# Mutating a minibinder against a Nocardia esterase

The target is an SGNH hydrolase-type esterase domain-containing protein from Nocardia brasiliensis.

Target sequence: MSAPGLVALGDSFVEGRGDAAAGGGYRGWVPRLGGQLGLRPAVVRNFGTHGATTTAVLEQQLRLAVSTRASLYGVVVGVNDLVSDFDATRFERNLETLFGTLRAAGATVFTASYPDIPARLPVPDKFRALLRERFVFANTVLADVTAATGTLLLDIAATPEWEQPQVWTADGLHPSSLGHHLFACGAAELIASRTATTVAA

Starting minibinder, 76 residues: SAWKELSKKEKQKFIKDMAKANFGKSKDKKAKKLGKKLASSDDFSEEEIEELLQELLELLKKFQIELYAIAKNLLD

Predicted structure:
């Protein structure tokens, strides 16, 4: 009968890496957001997988996520594409398919822009510059795709708090517990602003 | 490849930076040995650099470090 309240798709950012759970594994922003939305853990589902690319999400997560018939989807993926086997056409097509499919199911969907992760990576300056070019392109594509599909965009790439060192773990790639908390708060605010028209009733 | 365009000093710095970021506090025997080798000199030969790089890559792969993919992209 009841569909899940929140379903998350993506990579280690969605899995919750950087925010270790007391009993093992990871907490992350997904259960934090679930709590802020008043959702019981049983109606929050997390498909986030370490190392996932946009291709991996399409092939291994999307069909199962759609089958849940959730009313709200959170999707964060693409950094692994950008830092490894990057193909601009495949990347754009994959994002179009991913967000288009979830929006066609009639759900609310949100994602986040790509912050300046290359700044913190232990790579040579010329390679850092190449990665930054990919990130600029990726943010352009994401802006276009989210606008075209009606997907909500949490613009952490333009948010000064995400430049603070304490938001990131030592590897510079994963958000800390504070970073995951900040993300959940931002996502909750974004979702609330979309649905605020009925609050006063 | 971007790797072939790097100077010896740039290659050494990359290997040292990657090792520190991922294995600076590691208890693994091979990781500690790599760290000791890297600390022993500021001027490695090209042959030594290539050996150190392979040791680094093996460790990144062994521990499923996400930065392995980044290192591989730089080398290709």
């Amino acid at each position: 009968m009841s569909a899940p309240g929140l379903v998350a798709l993506g990579d280690s950012f969605v899995e919750g890496r950087g925010d270790a759970a007391a009993g093992g594994g990871y907490r992350g922003w997904v259960p934090r957001l679930g709590g802020q939305l008043g959702l019981r853990p049983a109606v929050v589902r997390n498909f986030g997988t370490h190392g996932a690319t946009t291709t991996a999400v399409l092939e291994q997560q999307l069909r199962l996520a759609v089958s849940t018939r959730a009313s709200l989807y959170g999707v964060v993926v693409g950094v692994n594409d950008l830092v490894s086997d990057f193909d601009a056409t495949r990347f754009e097509r994959n994002l179009e398919t991913l967000f288009g499919t979830l929006r066609a199911a009639g759900a609310t969907v949100f994602t986040a822009s790509y912050p300046d992760i290359p700044a913190r990576l232990p790579v040579p300056d010329k390679f850092r510059a190449l990665l930054r070019e990919r990130f600029v392109f990726a943010n352009t594509v994401l802006a276009d795709v989210t606008a075209a599909t009606g997907t909500l965009l949490l613009d952490i790439a333009a948010t000064p708090e995400w430049e603070q060192p304490q938001v990131w773990t030592a590897d510079g790639l994963h958000p800390s517990s504070l970073g995951h908390h900040l993300f959940a708060c931002g996502a909750a605010e974004l979702i609330a602003s979309r649905t605020a028209t009925t609050v006063a009733a | 490849s971007a790797w072939k365009e790097l100077s010896k000093k740039e290659k050494q710095k990359f290997i040292k930076d990657m090792a520190k970021a991922n294995f600076g506090k590691s208890k693994d025997k091979k990781a500690k040995k790599l760290g000791k080798k890297l600390a022993s000199s500021d001027d490695f030969s090209e042959e030594e650099i290539e050996e150190l790089l392979q040791e680094l890559l093996e460790l990144l792969k062994k521990f499923q470090i996400e930065l392995y993919a980044i290192a591989k992209n730089l080398l290709d």

The target's site has a polar region, including Asp11, Ser12, His50, Asn80, Asp171 and His174, and a largely hydrophobic surface, including Val83, Leu173, Phe127 and the loop from Leu121 through Pro124.

Every structure and binding effect here is predicted by computation, not measured. Each variant is built from the best design so far, called the baseline, and compared with it. Mutations are always in the binder, and the partners a binder residue contacts are always the target's.

## Asp17 to Glu, Ile70 to Asp

Problem: Asp17 in helix 1 touches Pro122, and Ile70 in helix 4 rests against Val83, Leu121 and Phe127. How do Glu and Asp fare in their places?

Solution: The variant ranks far lower, and no reliable complex emerges. Placing a charge against hydrophobic side chains probably costs more than lengthening Asp17, though neither mutation is tested alone.

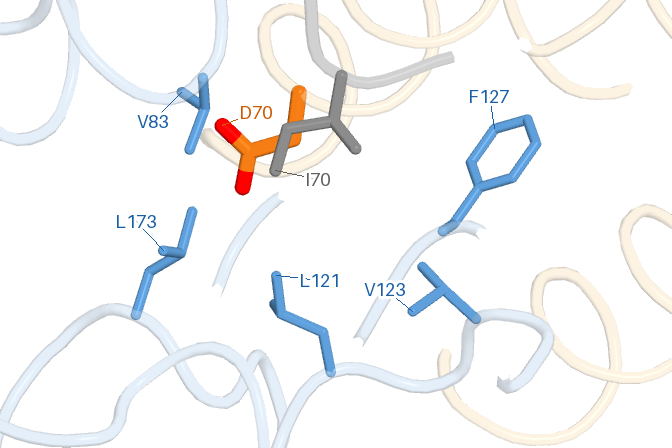
Ile70 to Asp near Val83, Leu121 and Phe127, with the old side chain gray, the new one orange and target residues blue. Here and below, any dashes link polar atoms that lie close in one sampled model; the text goes by what most predictions agree on, which may be fewer bonds.

## Leu67 to Gln, Asn73 to Leu

Problem: In helix 4, Leu67 contacts Pro122 and Leu173, while Asn73 touches Phe127 and hydrogen-bonds to the Ser84 backbone. What if the first turns polar and the second hydrophobic?

Solution: Predicted binding is about the same, so the baseline stays. Gln67 trades Pro122 for a hydrogen bond to the Asp171 backbone, and Leu73 trades its hydrogen bond for contact with Val83. Gains and losses may cancel.

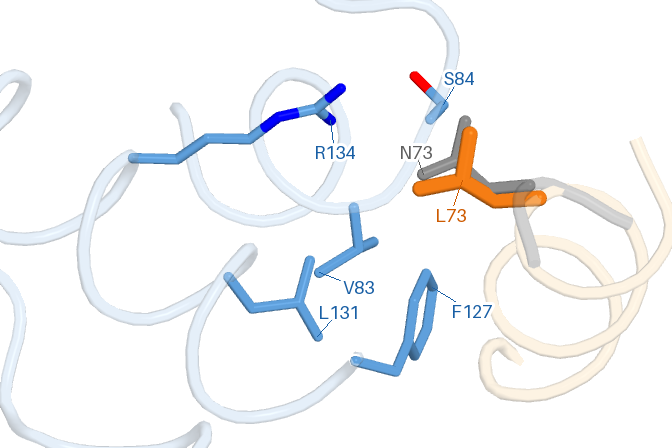
Asn73 to Leu beside target Val83, Ser84 and Phe127.

## Leu6 to His, Phe14 to Met, Leu74 to Gln

Problem: Leu6 in a loop, Phe14 in helix 1 and Leu74 in helix 4 all meet Pro124. Phe14 also touches Val123, and Leu74 touches Phe127. What does replacing all three do?

Solution: The variant is far inferior by the score and cannot be placed with confidence. Losing hydrophobic cover around target Pro124 is a plausible cause.

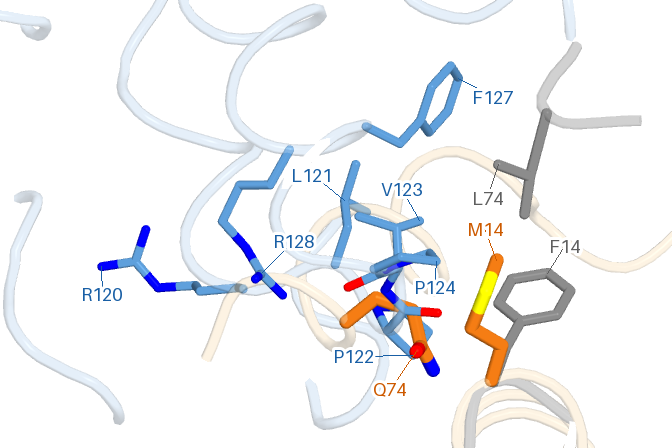
Leu74 to Gln and Phe14 to Met, overlaid on the baseline's pose near target Val123, Pro124 and Phe127.

## Met18 to Gln, Leu74 to Glu

Problem: Met18 in helix 1 lies against Pro122, and Leu74 against Pro124 and Phe127. How do an amide and an acid compare?

Solution: They are predicted to weaken binding sharply, leaving no dependable bound structure. Both would probably have to shed water against a surface offering few polar partners.

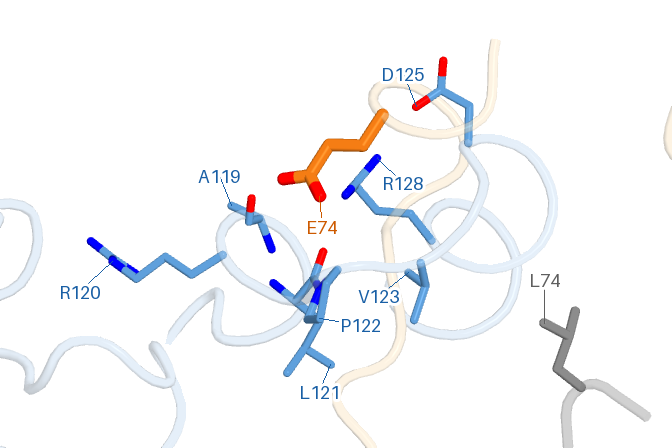
Leu74 to Glu, overlaid on the baseline's pose near target Leu121, Pro122 and Val123.

## Ala2 to Phe, Asn73 to Leu

Problem: Ala2, in a loop, has no lasting contact, and Asn73 meets Ser84 and Phe127. What follows from making both more hydrophobic?

Solution: The pair is predicted to boost binding and enters the baseline. Phe2 reaches Pro124, Lys126 and Phe127, while Leu73 touches Val83, Ser84 and Phe127. Together they likely bury more nonpolar surface.

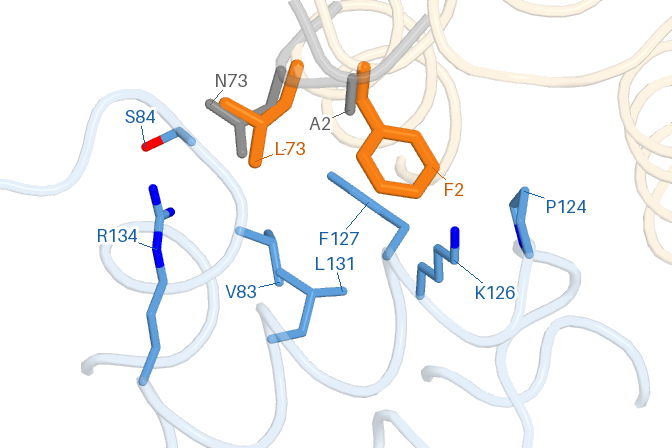
Asn73 to Leu and Ala2 to Phe with target Val83, Pro124, Lys126 and Phe127.

## Phe2 to Tyr, Glu66 to Arg

Problem: Phe2 covers Pro124, Lys126 and Phe127. Glu66 in helix 4 hydrogen-bonds to Ser12 and His174. What comes of adding a hydroxyl to one and reversing the other's charge?

Solution: The variant ranks far lower, with no trustworthy placement on the target. Long, positive Arg probably cannot replace a carboxylate that accepts hydrogen bonds, although Tyr2 may contribute.

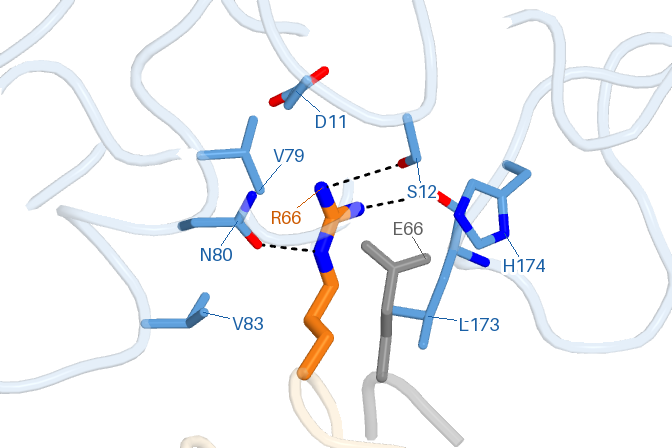
Glu66 to Arg among target Asp11, Ser12, Asn80 and His174.

## Phe63 to His, Ala69 to Asn

Problem: Phe63 in helix 3 makes no consistent contact, and Ala69 in helix 4 only grazes Val83. Do polar replacements matter here?

Solution: The variant is superior by the score and becomes the baseline. His63 just brushes Arg17, and Asn69 Val83, which hardly explains the gain. Elsewhere, binder Ala21 and Gln64 gain hydrogen bonds to Asp171, Glu66 swaps its bond to His174 for one to the Gly51 backbone, and Asp17 and Leu67 leave Pro122.

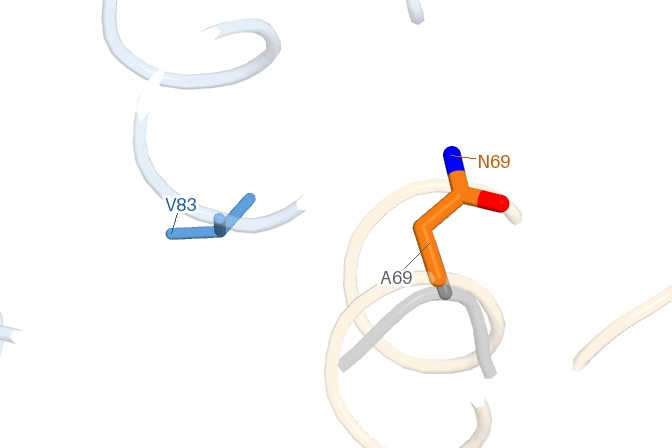
Ala69 to Asn beside target Val83.

## Gln64 to Asn, Ile65 to Ala, Leu67 to Tyr

Problem: Loop residue Gln64 hydrogen-bonds to Asp171. In helix 4, Ile65 touches His50, and Leu67 touches Asp171 and Leu173. What if the first two shrink and the third becomes aromatic?

Solution: The mutations are predicted to strengthen binding, and all are kept. Asn64 retains its bond, and the Ala65 backbone bonds to His50. Tyr67 adds Leu121, Pro122 and a hydrogen bond to the Asp171 backbone, while binder Glu66 now bonds to Asn80. A ring with a hydroxyl may suit this mixed surface, but the credit cannot be divided.

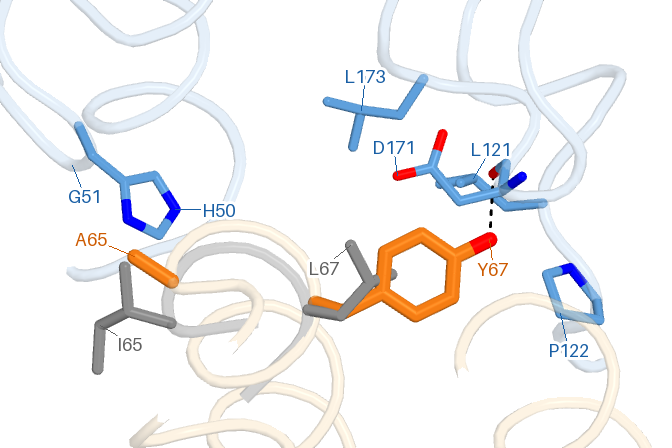
Leu67 to Tyr and Ile65 to Ala with target His50, Leu121, Pro122 and Asp171.

## Glu5 to Asp, Ala21 to Ser

Problem: Loop residue Glu5 has no stable partner, and Ala21 in helix 1 bonds to Asp171, backbone to backbone. What do Asp and Ser do here?

Solution: The ranking is essentially unchanged, and neither is kept. Asp5 also lacks a partner, and Ser21 preserves the hydrogen bond, presumably because it involves no side chain.

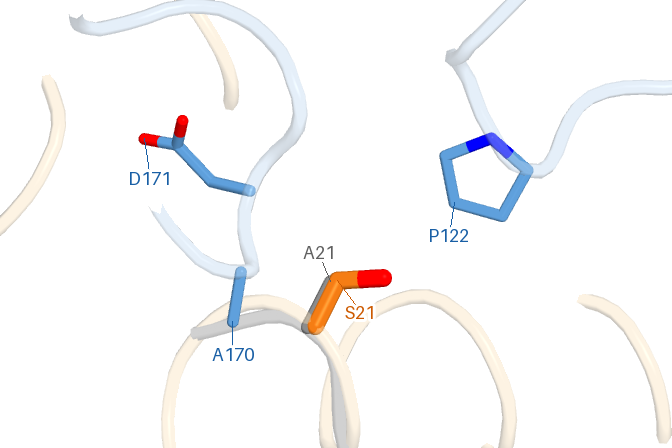
Ala21 to Ser near target Pro122, Ala170 and Asp171.

## Leu6 to Lys, Glu66 to Met

Problem: Leu6 touches Pro124. Glu66 hydrogen-bonds to Ser12, His50, Asn80 and His174, but lies near the like-charged Asp11. What if position 6 gains a charge and position 66 loses one?

Solution: This is predicted to diminish binding greatly. Lys6 leaves Pro124, and Met66 touches Asp11, Phe13, Val79 and Asn80 without hydrogen bonding. The lost interactions apparently outweigh any relief from repulsion.

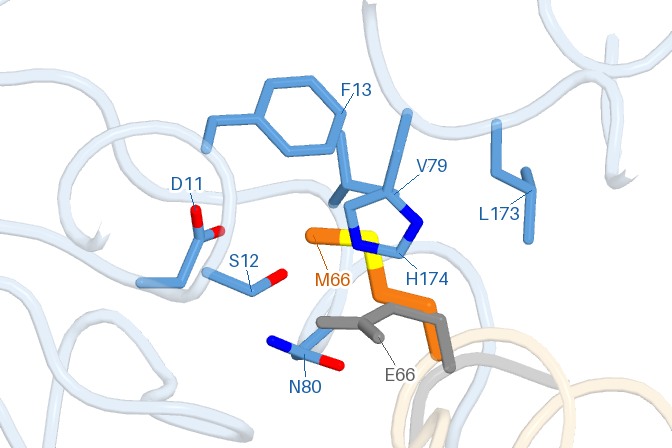
Glu66 to Met among target Asp11, Phe13, Val79 and Asn80.

## Glu66 to Asp, Ile70 to Val

Problem: Glu66 bonds within the polar region, and Ile70 meets Val83, Leu121 and Phe127. What happens when each keeps its chemistry but loses a carbon?

Solution: The variant is far inferior by the score. Asp66 still bonds to Ser12, Asn80 and His174, exchanging His50 for the Gly51 backbone, and Val70 keeps the same neighbors. These contacts do not explain so large a drop, though shorter side chains may fit less snugly.

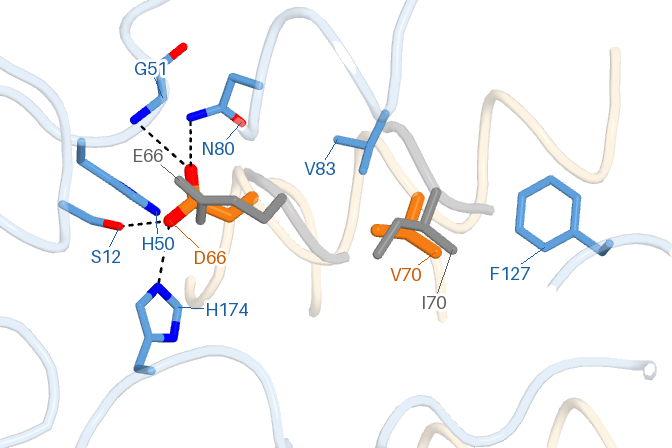
Glu66 to Asp and Ile70 to Val with target Ser12, Asn80, Val83, Phe127 and His174.

## Phe2 to Ala, Leu73 to Thr, Leu74 to His

Problem: Phe2, Leu73 and Leu74 all contact Phe127. Phe2 also meets Lys126 and Leu130, and Leu74 meets Pro124. How do smaller or more polar residues fare?

Solution: They rank far lower. Ala2 disengages, Thr73 bonds to the Val83 backbone, and His74 retains Pro124 and Phe127. Binder Leu6 loses Pro124 and Ile70 loses Phe127, suggesting that the whole hydrophobic cluster loosens.

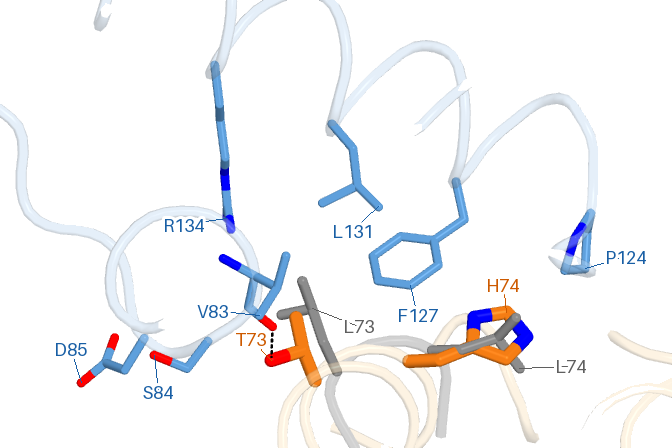
Leu73 to Thr and Leu74 to His near target Val83, Pro124 and Phe127.

## Leu6 to Val, Leu73 to Asn

Problem: Leu6 rests on Pro124, and Leu73 on Phe127. What results from shortening the first and restoring the original Asn at the second?

Solution: The pair is predicted to weaken binding. Val6 keeps Pro124, and Asn73 hydrogen-bonds to Arg134 and the Ser84 backbone, but binder Ile70 loses Phe127. The added bonds may not repay poorer hydrophobic packing.

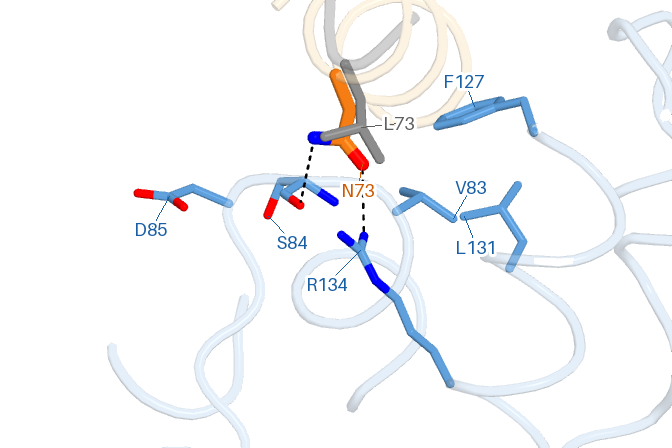
Leu73 to Asn beside target Ser84, Phe127 and Arg134.

## Phe2 to Asp, Tyr67 to Ile, Ile70 to Thr

Problem: Phe2 touches Lys126, Phe127 and Leu130; Tyr67 spans Leu121, Pro122, Asp171 and Leu173; Ile70 meets Val83, Leu121 and Phe127. How do Asp, Ile and Thr compare?

Solution: The variant ranks far lower. Asp2 only skims Lys126 and Phe127, Ile67 loses Leu121, Pro122 and the hydrogen bond, and Thr70 retains just Phe127. Reduced packing in several places is the likely cause.

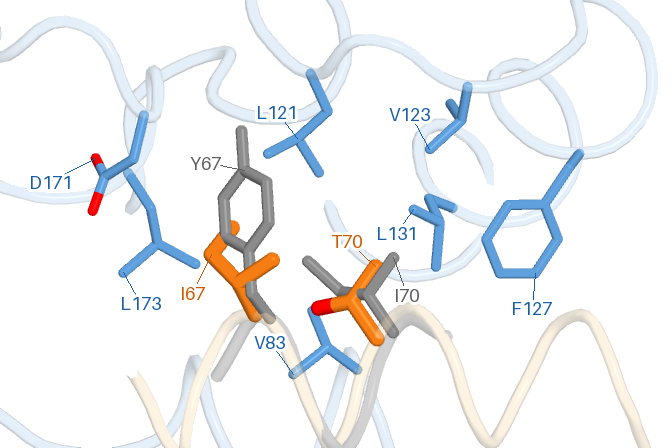
Ile70 to Thr and Tyr67 to Ile with target Val83, Leu121, Phe127 and Asp171.

## Phe2 to Thr, Leu6 to Gly, Phe14 to Tyr

Problem: Phe2 lies on Lys126, Phe127 and Leu130, Leu6 touches Pro124, and Phe14 now only grazes Pro122 through Pro124. What if the first two shrink and the third gains a hydroxyl?

Solution: The result is inferior by the score. Thr2 meets Pro124 and Lys126, Gly6 loses contact, and Tyr14 settles against the target loop. That may not offset losses at Phe127 and Leu130, or the broken bond between binder Tyr67 and Asp171.

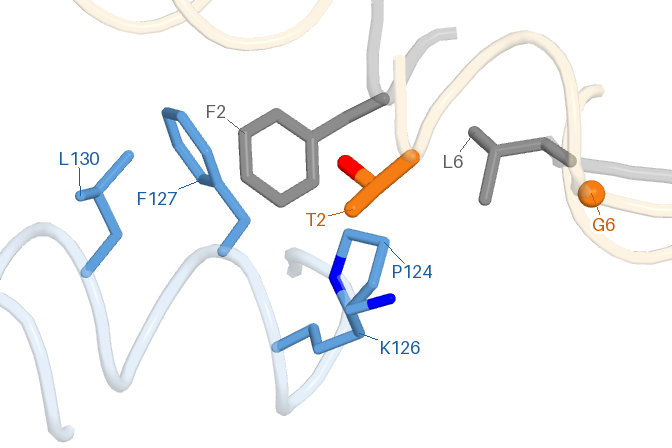
Phe2 to Thr and Leu6 to Gly near target Pro124, Lys126, Phe127 and Leu130.

## Ala65 to Phe, Ile70 to Leu

Problem: Ala65 touches His50 and bonds to it through the backbone, while Ile70 contacts Val83, Leu121 and Phe127. What do an added ring and a shifted branch achieve?

Solution: They are predicted to diminish binding. The old contacts persist, with Phe65 adding Gly51 and Leu70 adding Leu131, so the cause is unclear. Shape may matter more than extra contact.

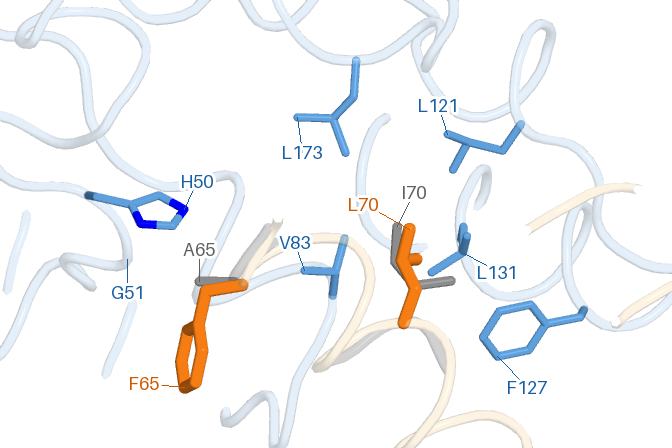
Ile70 to Leu and Ala65 to Phe with target His50, Gly51, Phe127 and Leu131.

## What this target wants from a binder

The best design ranks far higher than the start. It carries Ala2 to Phe, Phe63 to His, Gln64 to Asn, Ile65 to Ala, Leu67 to Tyr, Ala69 to Asn and Asn73 to Leu.

Final sequence: SFWKELSKKEKQKFIKDMAKANFGKSKDKKAKKLGKKLASSDDFSEEEIEELLQELLELLKKHNAEYYNIAKLLLD

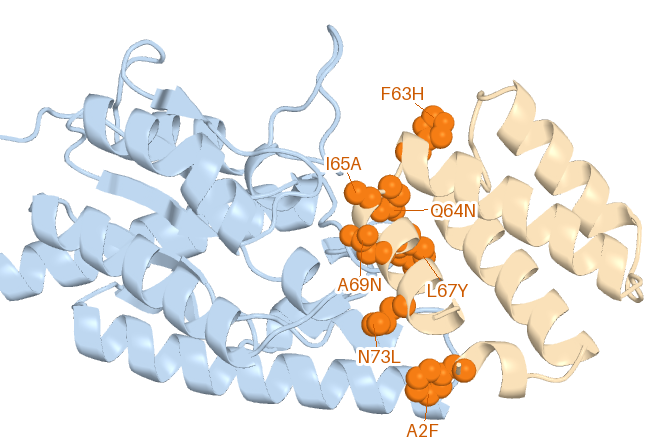
The final complex, with the target pale blue, the binder pale orange and side chains that differ from the start as orange spheres.

Because mutations come in groups, preferences at single positions are inferences. The predictions favor an interface carried by binder helix 4: Glu66 for hydrogen bonds in the polar region, a small residue at 65, Tyr67 bridging Pro122 and Asp171, and Ile70 against Val83, Leu121 and Phe127.

They also favor hydrophobic cover over target Pro122, Pro124 and Phe127, supplied by binder Phe2, Leu6, Met18, Leu73 and Leu74. They disfavor charged, polar or smaller residues in that cover, even when new hydrogen bonds form, and every replacement tried for Glu66 or Ile70, including close relatives.